Swapping side chains on a minibinder against a NadR/Ttd14 AAA domain protein

The target was a NadR/Ttd14 AAA domain-containing protein from Bacteroidia, and the sequence used may be just one domain of it.

Target sequence: MAEKIKHIVITGPESTGKTELARGLAEHFQTTWVPEYARSYVENLGRPYTRKDVETIARHQLLQEKEFQAKAQNGFLFFDTWLIITKIWFEVVYGECPDWVKEHISQSPIDLFLVCDTDLPWIPDSVRENGGEKRDELMEMYCREIESFGFPYAIVSGSGKARLNNALKFIHEKL

The starting design was a 64-residue minibinder with three helices.

Starting sequence: MSERERRRREARALAARLLAIMRNNRRGRSPREAVRVRRRLQEVFKGNPEEFRQFMFEFLLEFF

In silico complex, binder last:
């Protein structure tokens, strides 16, 4: 009997190397990972994107899920970001998100979000007053979005192999 | 500081504010405030919707 596949989303600022973590986790478990799609689509579009393009991206993310689910091995599938960011994109740019996107998120079997954090100190005495506060607020906003759908999450610090080991620890704890 | 840098700084502040307001979007805590902040953010781009959309896309990818 096939074991149920654990779906683990890696997200956070691009500067944290989240794609490297997603790839490293997939390699560790000898399985696959779903690459982020939106950047490639928008950069190759050749024109300004529209609402229809965002919807096309969201639908492609669903197709990616199905395709990569069929390729997943050893009980794990990893995602480099996921549909929640696309929901936020709809909301901040267009003021609304299609119901089918929200319904898919709510029904999805995501087992864990790993939210990558920067290695910068949260409270350097002189810097936090302007930049650090906004970063903390955005991190909190994203974690609350994850929580609102009932998904568990862990914040992963560090870089390289140390971050991979921290992520493995959280995967073991949270299963 | 140049006008371009000031505009970018203002746009980033408004975008962060908009996202903070939207964190309870499913239950709508301050929908009028979100509309007002979005409108102000669009005004930073002088009503150019393509620049606004591209800015927001890049901003979201920077943090998520």

The site was mostly helical. One target helix supplied I85, I88, W89, E91, V92 and V93, another supplied L138, E140, M141, Y142, R144 and E145, and a third A38, R39 and V42. Loops around P13 and Y49 completed it. All the structures and outcomes here reflect how a prediction model saw the interface, and none came from an experiment. Each step was made on the best design so far, called the baseline, and compared with it. Swaps always refer to the binder.

Step 1. F57Y changed a helix 3 phenylalanine that lay against the target's A38, V42, Y49 and W89. The calculation favored the swap, and it became the baseline. The tyrosine kept V42, Y49 and W89 but left A38, and the pose shifted: binder R23 gained a salt bridge to target E137, while binder L19 and F64 came away from target M141. Tyrosine preserves the aromatic ring, which probably suited these nonpolar and aromatic neighbors. No hydrogen bond appeared for its hydroxyl, so the contacts did not fully explain the gain.

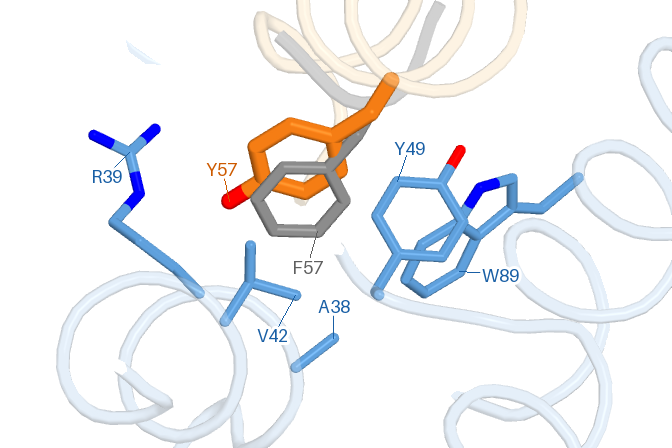
F57Y beside target A38, R39, V42, Y49 and W89, with the old side chain in gray, the new one in orange and target residues in blue. Here and below, any dashes link polar atoms that lie close in one sampled model; the description keeps to bonds found in a majority of the models.

Step 2. In R12A + Q54H, the helix 1 arginine had only grazed target N130, G131 and K134, and the helix 3 glutamine had just brushed target Y49. The pair was predicted to be tolerated, with no real change, and the baseline stayed. A12 made no lasting contact, and H54 remained at the fringe of Y49. Neither original side chain seemed to contribute much.

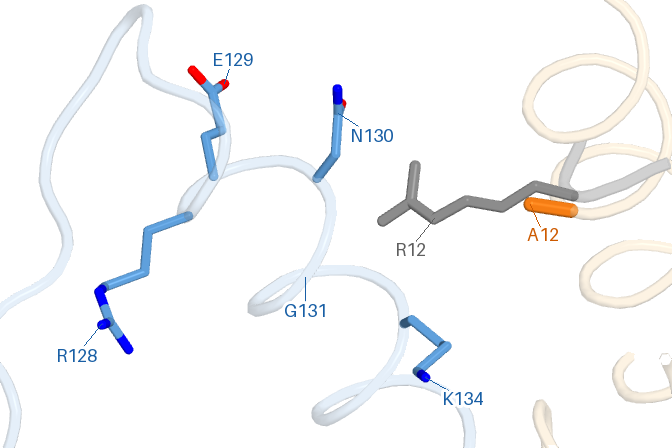
R12A near target N130, G131 and K134.

Step 3. R8Q + R27N replaced an arginine in helix 1 and another in the following loop, neither in steady contact with the target. The calculation disfavored this combination. The new residues made no steady contact either, yet the pose moved and binder R23 lost its salt bridge to target E137 and its packing against E140. Any effect was presumably indirect, perhaps through overall charge or loop shape, and could not be assigned to either swap.

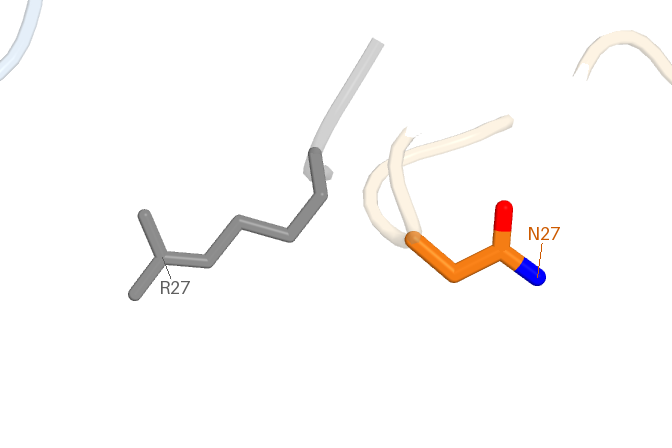
R27N, with the old binder overlaid on the new pose and no target residue near enough to draw.

Step 4. R53E + F64Y came next. In helix 3, R53 had hydrogen-bonded with target Y49 and rested on Y49, V93 and Y94. The terminal F64 had sat against target E36, A38, I85 and W89, with its backbone bonded to target K18. Together the swaps were predicted to be damaging. E53 lost V93 but hydrogen-bonded to Y94, while Y64 kept the old packing and added hydrogen bonds to target T86 and R39. Elsewhere, binder L18 slipped off target V92. The new polar bonds may not have repaid the lost packing or the cost of taking a hydroxyl out of water.

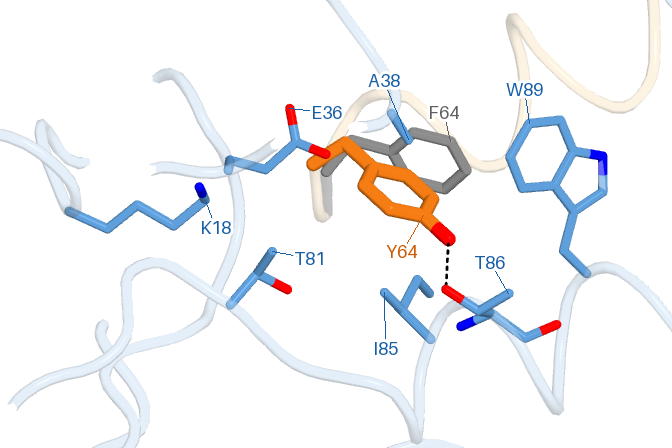
F64Y among target K18, E36, A38, I85, T86 and W89.

Step 5. R12N + R53A revisited the arginine at the edge of target N130, G131 and K134, and the one lying across Y49, V93 and Y94. The calculation was indifferent to the pair, so the baseline was retained. N12 had no stable partner. A53 lost V93 and Y94 but still touched Y49 and kept the hydrogen bond from its own backbone, and the backbone of binder A20 picked up target E137. The long side chain at 53 therefore looked dispensable.

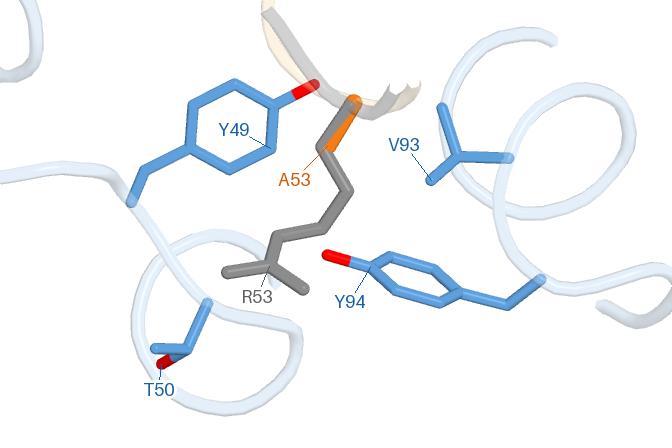
R53A next to target Y49, T50, V93 and Y94.

Step 6. S30D altered a serine in the loop after helix 1 that had hydrogen-bonded to the backbone of target G95. This single swap was disfavored by the calculation. The aspartate made no steady contact, and in the shifted pose binder R23 traded its salt bridges with target E137 and E140 for ones with E91 and E145. A serine hydroxyl can donate a hydrogen bond and a charged aspartate cannot, which may be why the loop lost its hold.

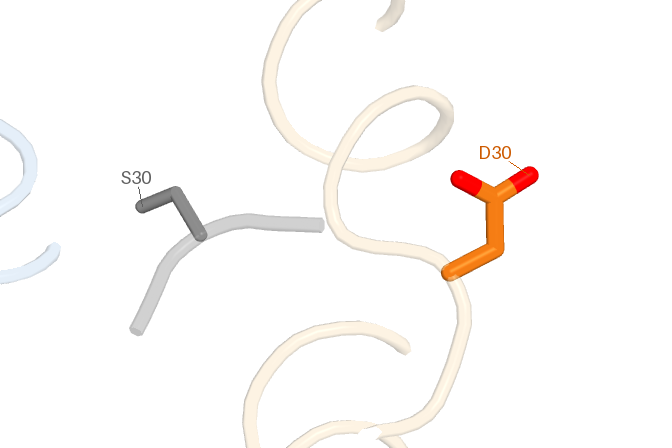
S30D, with the previous binder superposed on the new pose and no target residue within drawing range.

Step 7. R26N + F64R exchanged a loop arginine that sat near the like-charged target R144, along with the terminal ring on target E36, A38, I85 and W89. The prediction was that this would be severely damaging. N26 made no lasting contact. R64 formed a salt bridge with E36 and new backbone bonds to target G12 and T81, but gave up A38 and W89, and binder L61 and F63 lost backbone hydrogen bonds. Relieving a repulsion would normally help, so a charge placed among largely nonpolar neighbors at 64 was the likelier cause, though it was not tested alone.

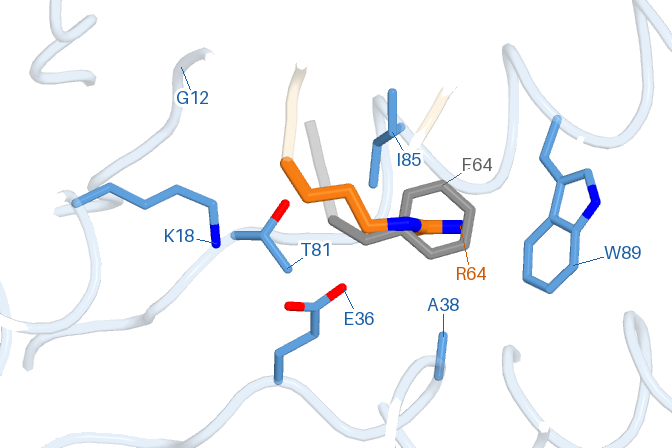
F64R with target G12, K18, E36, A38, T81, I85 and W89.

Step 8. L19K swapped a helix 1 leucine that had leaned on target E137 and L138. The calculation strongly disfavored it. The model could no longer place the binder with confidence, so there were no new contacts to interpret. Although E137 might seem a good partner for lysine, the position probably needed a nonpolar side chain to cover L138.

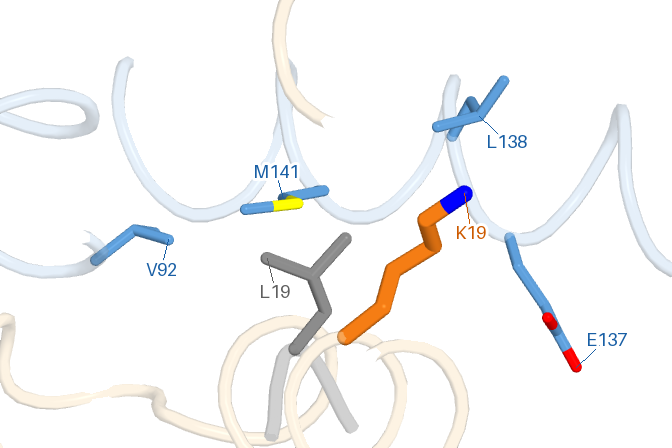
L19K shown with target V92, E137, L138 and M141.

Step 9. M22I + F64A involved a helix 1 methionine touching target E91, V92 and M141, and again the phenylalanine on E36, A38, I85 and W89. A damaging effect was predicted. I22 no longer reached M141, and A64 kept only I85 and its backbone bond to target K18. Binder L19 gained target V92 and M141, but R23 lost its salt bridges. Removing the ring plausibly left space unfilled, although isoleucine, which suits helices less well than methionine, could have shared the blame.

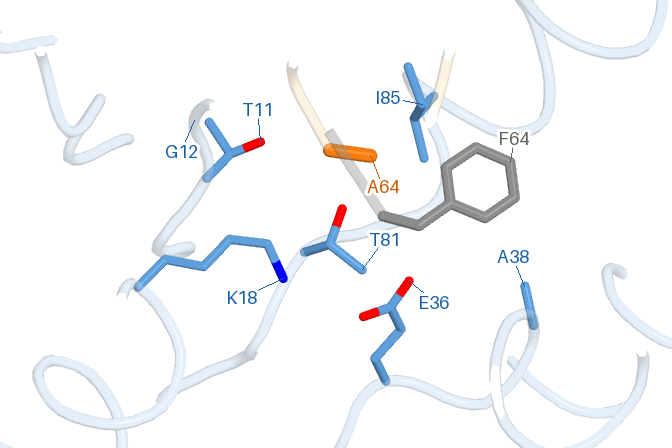
F64A near target K18, E36, A38 and I85.

Step 10. Before R38K + E50L, the helix 2 arginine had hydrogen-bonded to the backbones of target E91 and V92, and the helix 3 glutamate had rested on target P48. The pair was disfavored by the calculation. K38 held only the V92 bond, while L50 still lay on P48. The pose changed, pulling binder F52 off target V93 and R23 off E137 and E140. Arginine's broad tip can span neighboring carbonyls more easily than lysine's amine, which offered one possible explanation.

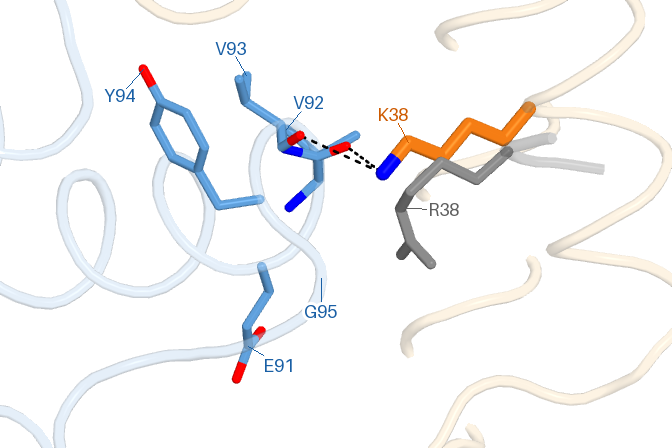
R38K beside the target stretch from E91 to G95.

Step 11. R26A + E62W replaced the arginine near target R144 and a helix 3 glutamate that had touched target P13 and hydrogen-bonded with E14 and S15. The calculation disfavored the result. A26 only skimmed R144. W62 lay on P13 and reached target L138, but the bonds to E14 and S15 were gone, as was the salt bridge from binder R23 to target E137. This loop appeared to prefer a hydrogen-bond acceptor to extra bulk, though the alanine may also have mattered.

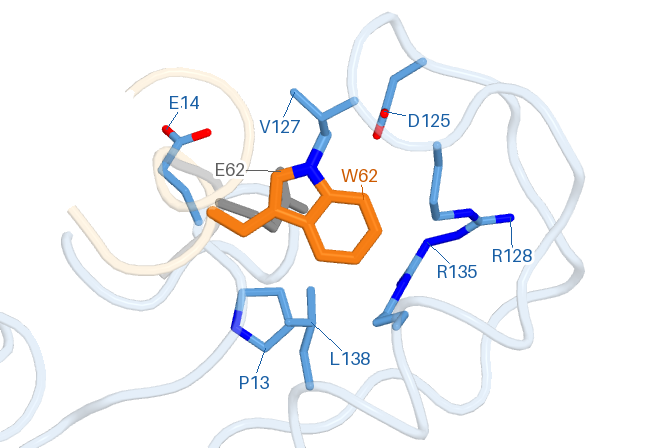
E62W near target P13, E14, R135 and L138.

Step 12. R27Q + E62Y paired a loop arginine that had no steady target contact with the same glutamate on target P13, E14 and S15. It was predicted to be damaging. Q27 stayed clear of the target, and Y62 kept P13 and the backbone bond with E14 but not the bonds to S15. Both aromatic replacements had thus lost S15, suggesting that the glutamate was useful in this pose. Both designs lacking R27 had also fared worse, however, so the cause remained open.

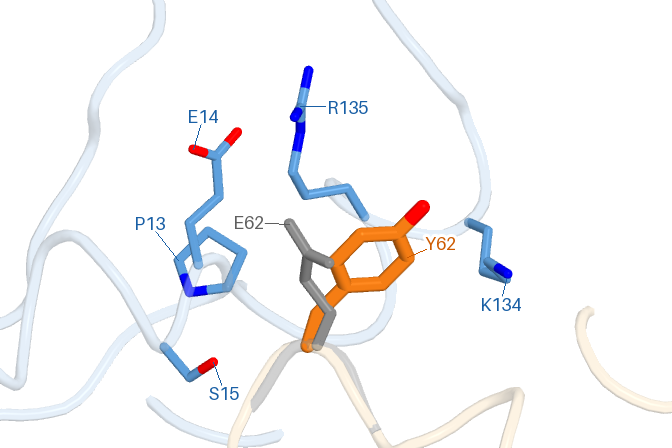
E62Y alongside target P13, E14 and S15.

Step 13. G28H put a side chain on a loop glycine that had made no regular contact with the target. The swap was disfavored in the calculation. Histidine found no partner either, but the pose shifted and binder R23 lost its salt bridges to target E137 and E140. Glycine allows backbone angles that other residues find costly, so the loop may have relied on it to turn.

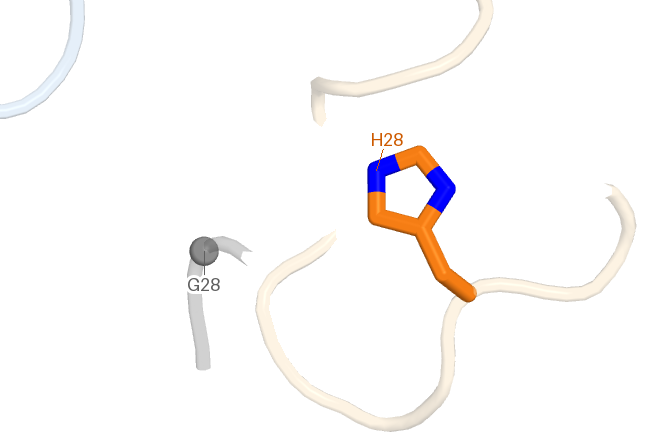
G28H, with the earlier binder laid over the new pose and no target residue close enough to show.

Step 14. M22L + R23Y changed neighbors in helix 1. The methionine had touched target E91, V92 and M141, while the arginine had formed salt bridges with target E137 and E140 and lain against E140 and R144. The combination was predicted to be advantageous and became the baseline. In a shifted pose, L22 sat on V92, and Y23 packed against target I88 and E145 and hydrogen-bonded to E91. Binder L19 gained V92, F63 gained target R135, and L61 left target R39 for a backbone bond with E14. Tyrosine's mix of ring and hydroxyl probably suited this partly nonpolar, partly acidic patch, but neither swap was tried alone. Evidently the R23 salt bridges, lost in several poorer designs, were not essential.

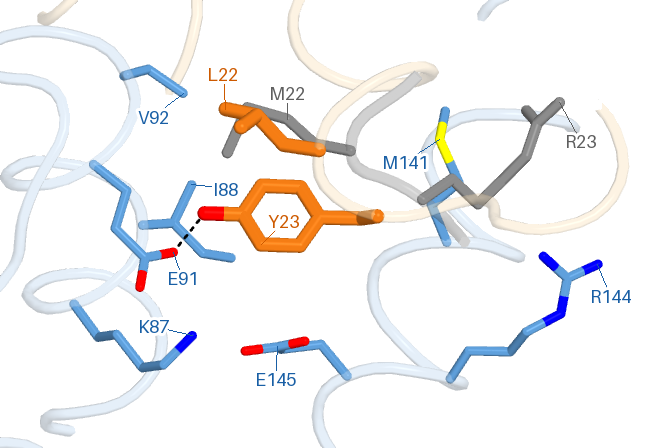
M22L + R23Y with target I88, E91, V92, M141, R144 and E145.

Step 15. A16I + R53N enlarged a helix 1 alanine with no steady target contact and shortened the arginine on target Y49, V93 and Y94. These swaps were predicted to be tolerated without bringing a gain, and were not carried forward. I16 reached target K134. N53 kept the hydrogen bonds and packing with Y49 but lost V93 and Y94. As in step 5, staying in touch with Y49 seemed to be enough.

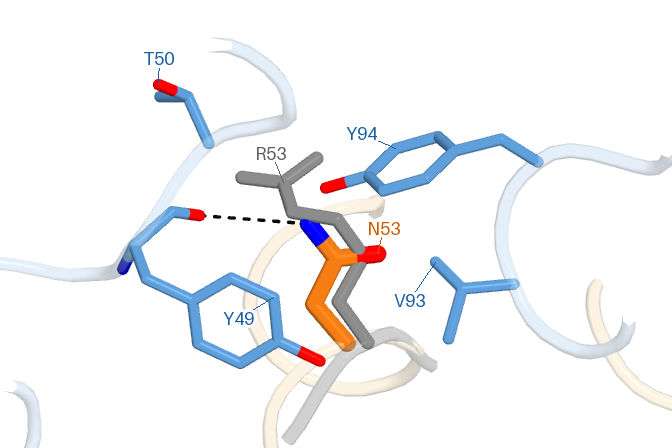
R53N beside target Y49, T50, V93 and Y94.

Step 16. A16I + L61S combined the same alanine swap with a change to a helix 3 leucine whose only link was a backbone-to-backbone hydrogen bond with target E14. The calculation neither favored nor disfavored it, leaving the baseline in place. S61 kept that bond, which does not involve the side chain. I16 touched target K134 and L138 while binder F59 came off L138, so one contact may simply have replaced another.

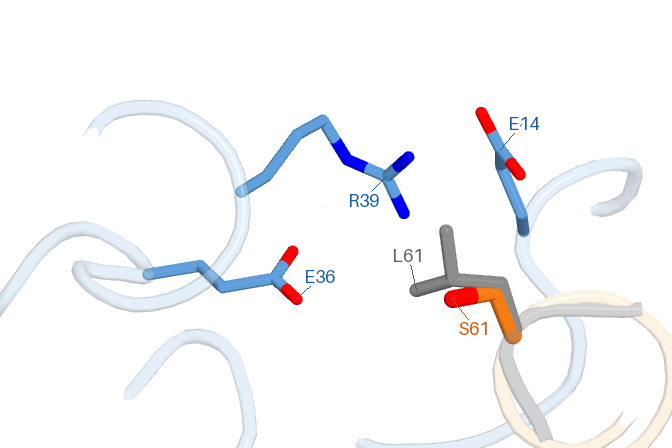
L61S near target E14, E36 and R39.

Step 17. E50I + F52I replaced the helix 3 glutamate on target P48 and the phenylalanine on target V93. The pair was predicted to be highly damaging. I50 still touched P48, but I52 had no steady contact, and binder L18 lost target V92. The shorter side chain at 52 probably undermined packing around V92 and V93. Position 50 could not be cleared, since both designs with a nonpolar residue there did worse, and the branched isoleucines may also have weakened the helix.

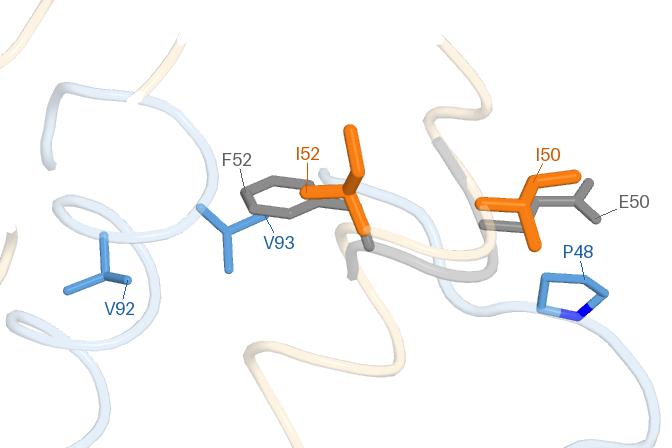
E50I + F52I with target P48, V92 and V93.

The best design overall came from step 14 and carried M22L + R23Y + F57Y. The calculation strongly favored it over the start and modelled its interface with confidence.

Final sequence: MSERERRRREARALAARLLAILYNNRRGRSPREAVRVRRRLQEVFKGNPEEFRQFMYEFLLEFF

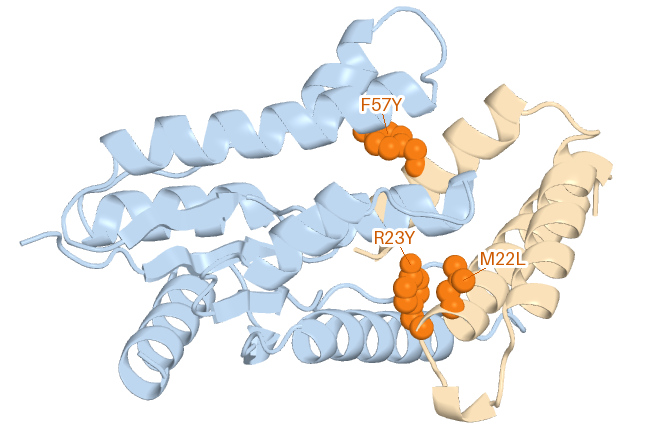
The whole final complex, with the target in pale blue, the binder in pale orange and the side chains that differ from the start as orange spheres.

Overall, the predictions favored broad nonpolar coverage of this site. Binder L18, L19, L22, F52 and M56 covered target V92 and V93, while L19, F59, F63 and F64 gathered around target L138. Binder L60 sat on target I85 and W89, and F64 ended up against I85, I88, L138 and Y142. Tyrosine was preferred to phenylalanine at 57, facing target V42, Y49 and W89. Together with L22, it was also favored at 23, where it could both cover target I88 and bond to E91.

Among the binder's polar and loop positions, the predictions supported keeping R38 for the target backbone at E91 and V92, along with S30 and G28 and, less certainly, E50, E62 and the arginines at 8, 26 and 27. Positions 12, 16, 53, 54 and 61 looked more forgiving. The clearest things to avoid were lysine at 19, aspartate at 30 and histidine at 28, each tested alone. Paired swaps also argued against shrinking F52, replacing F64 with a small, polar or charged residue, and putting an aromatic ring at 62.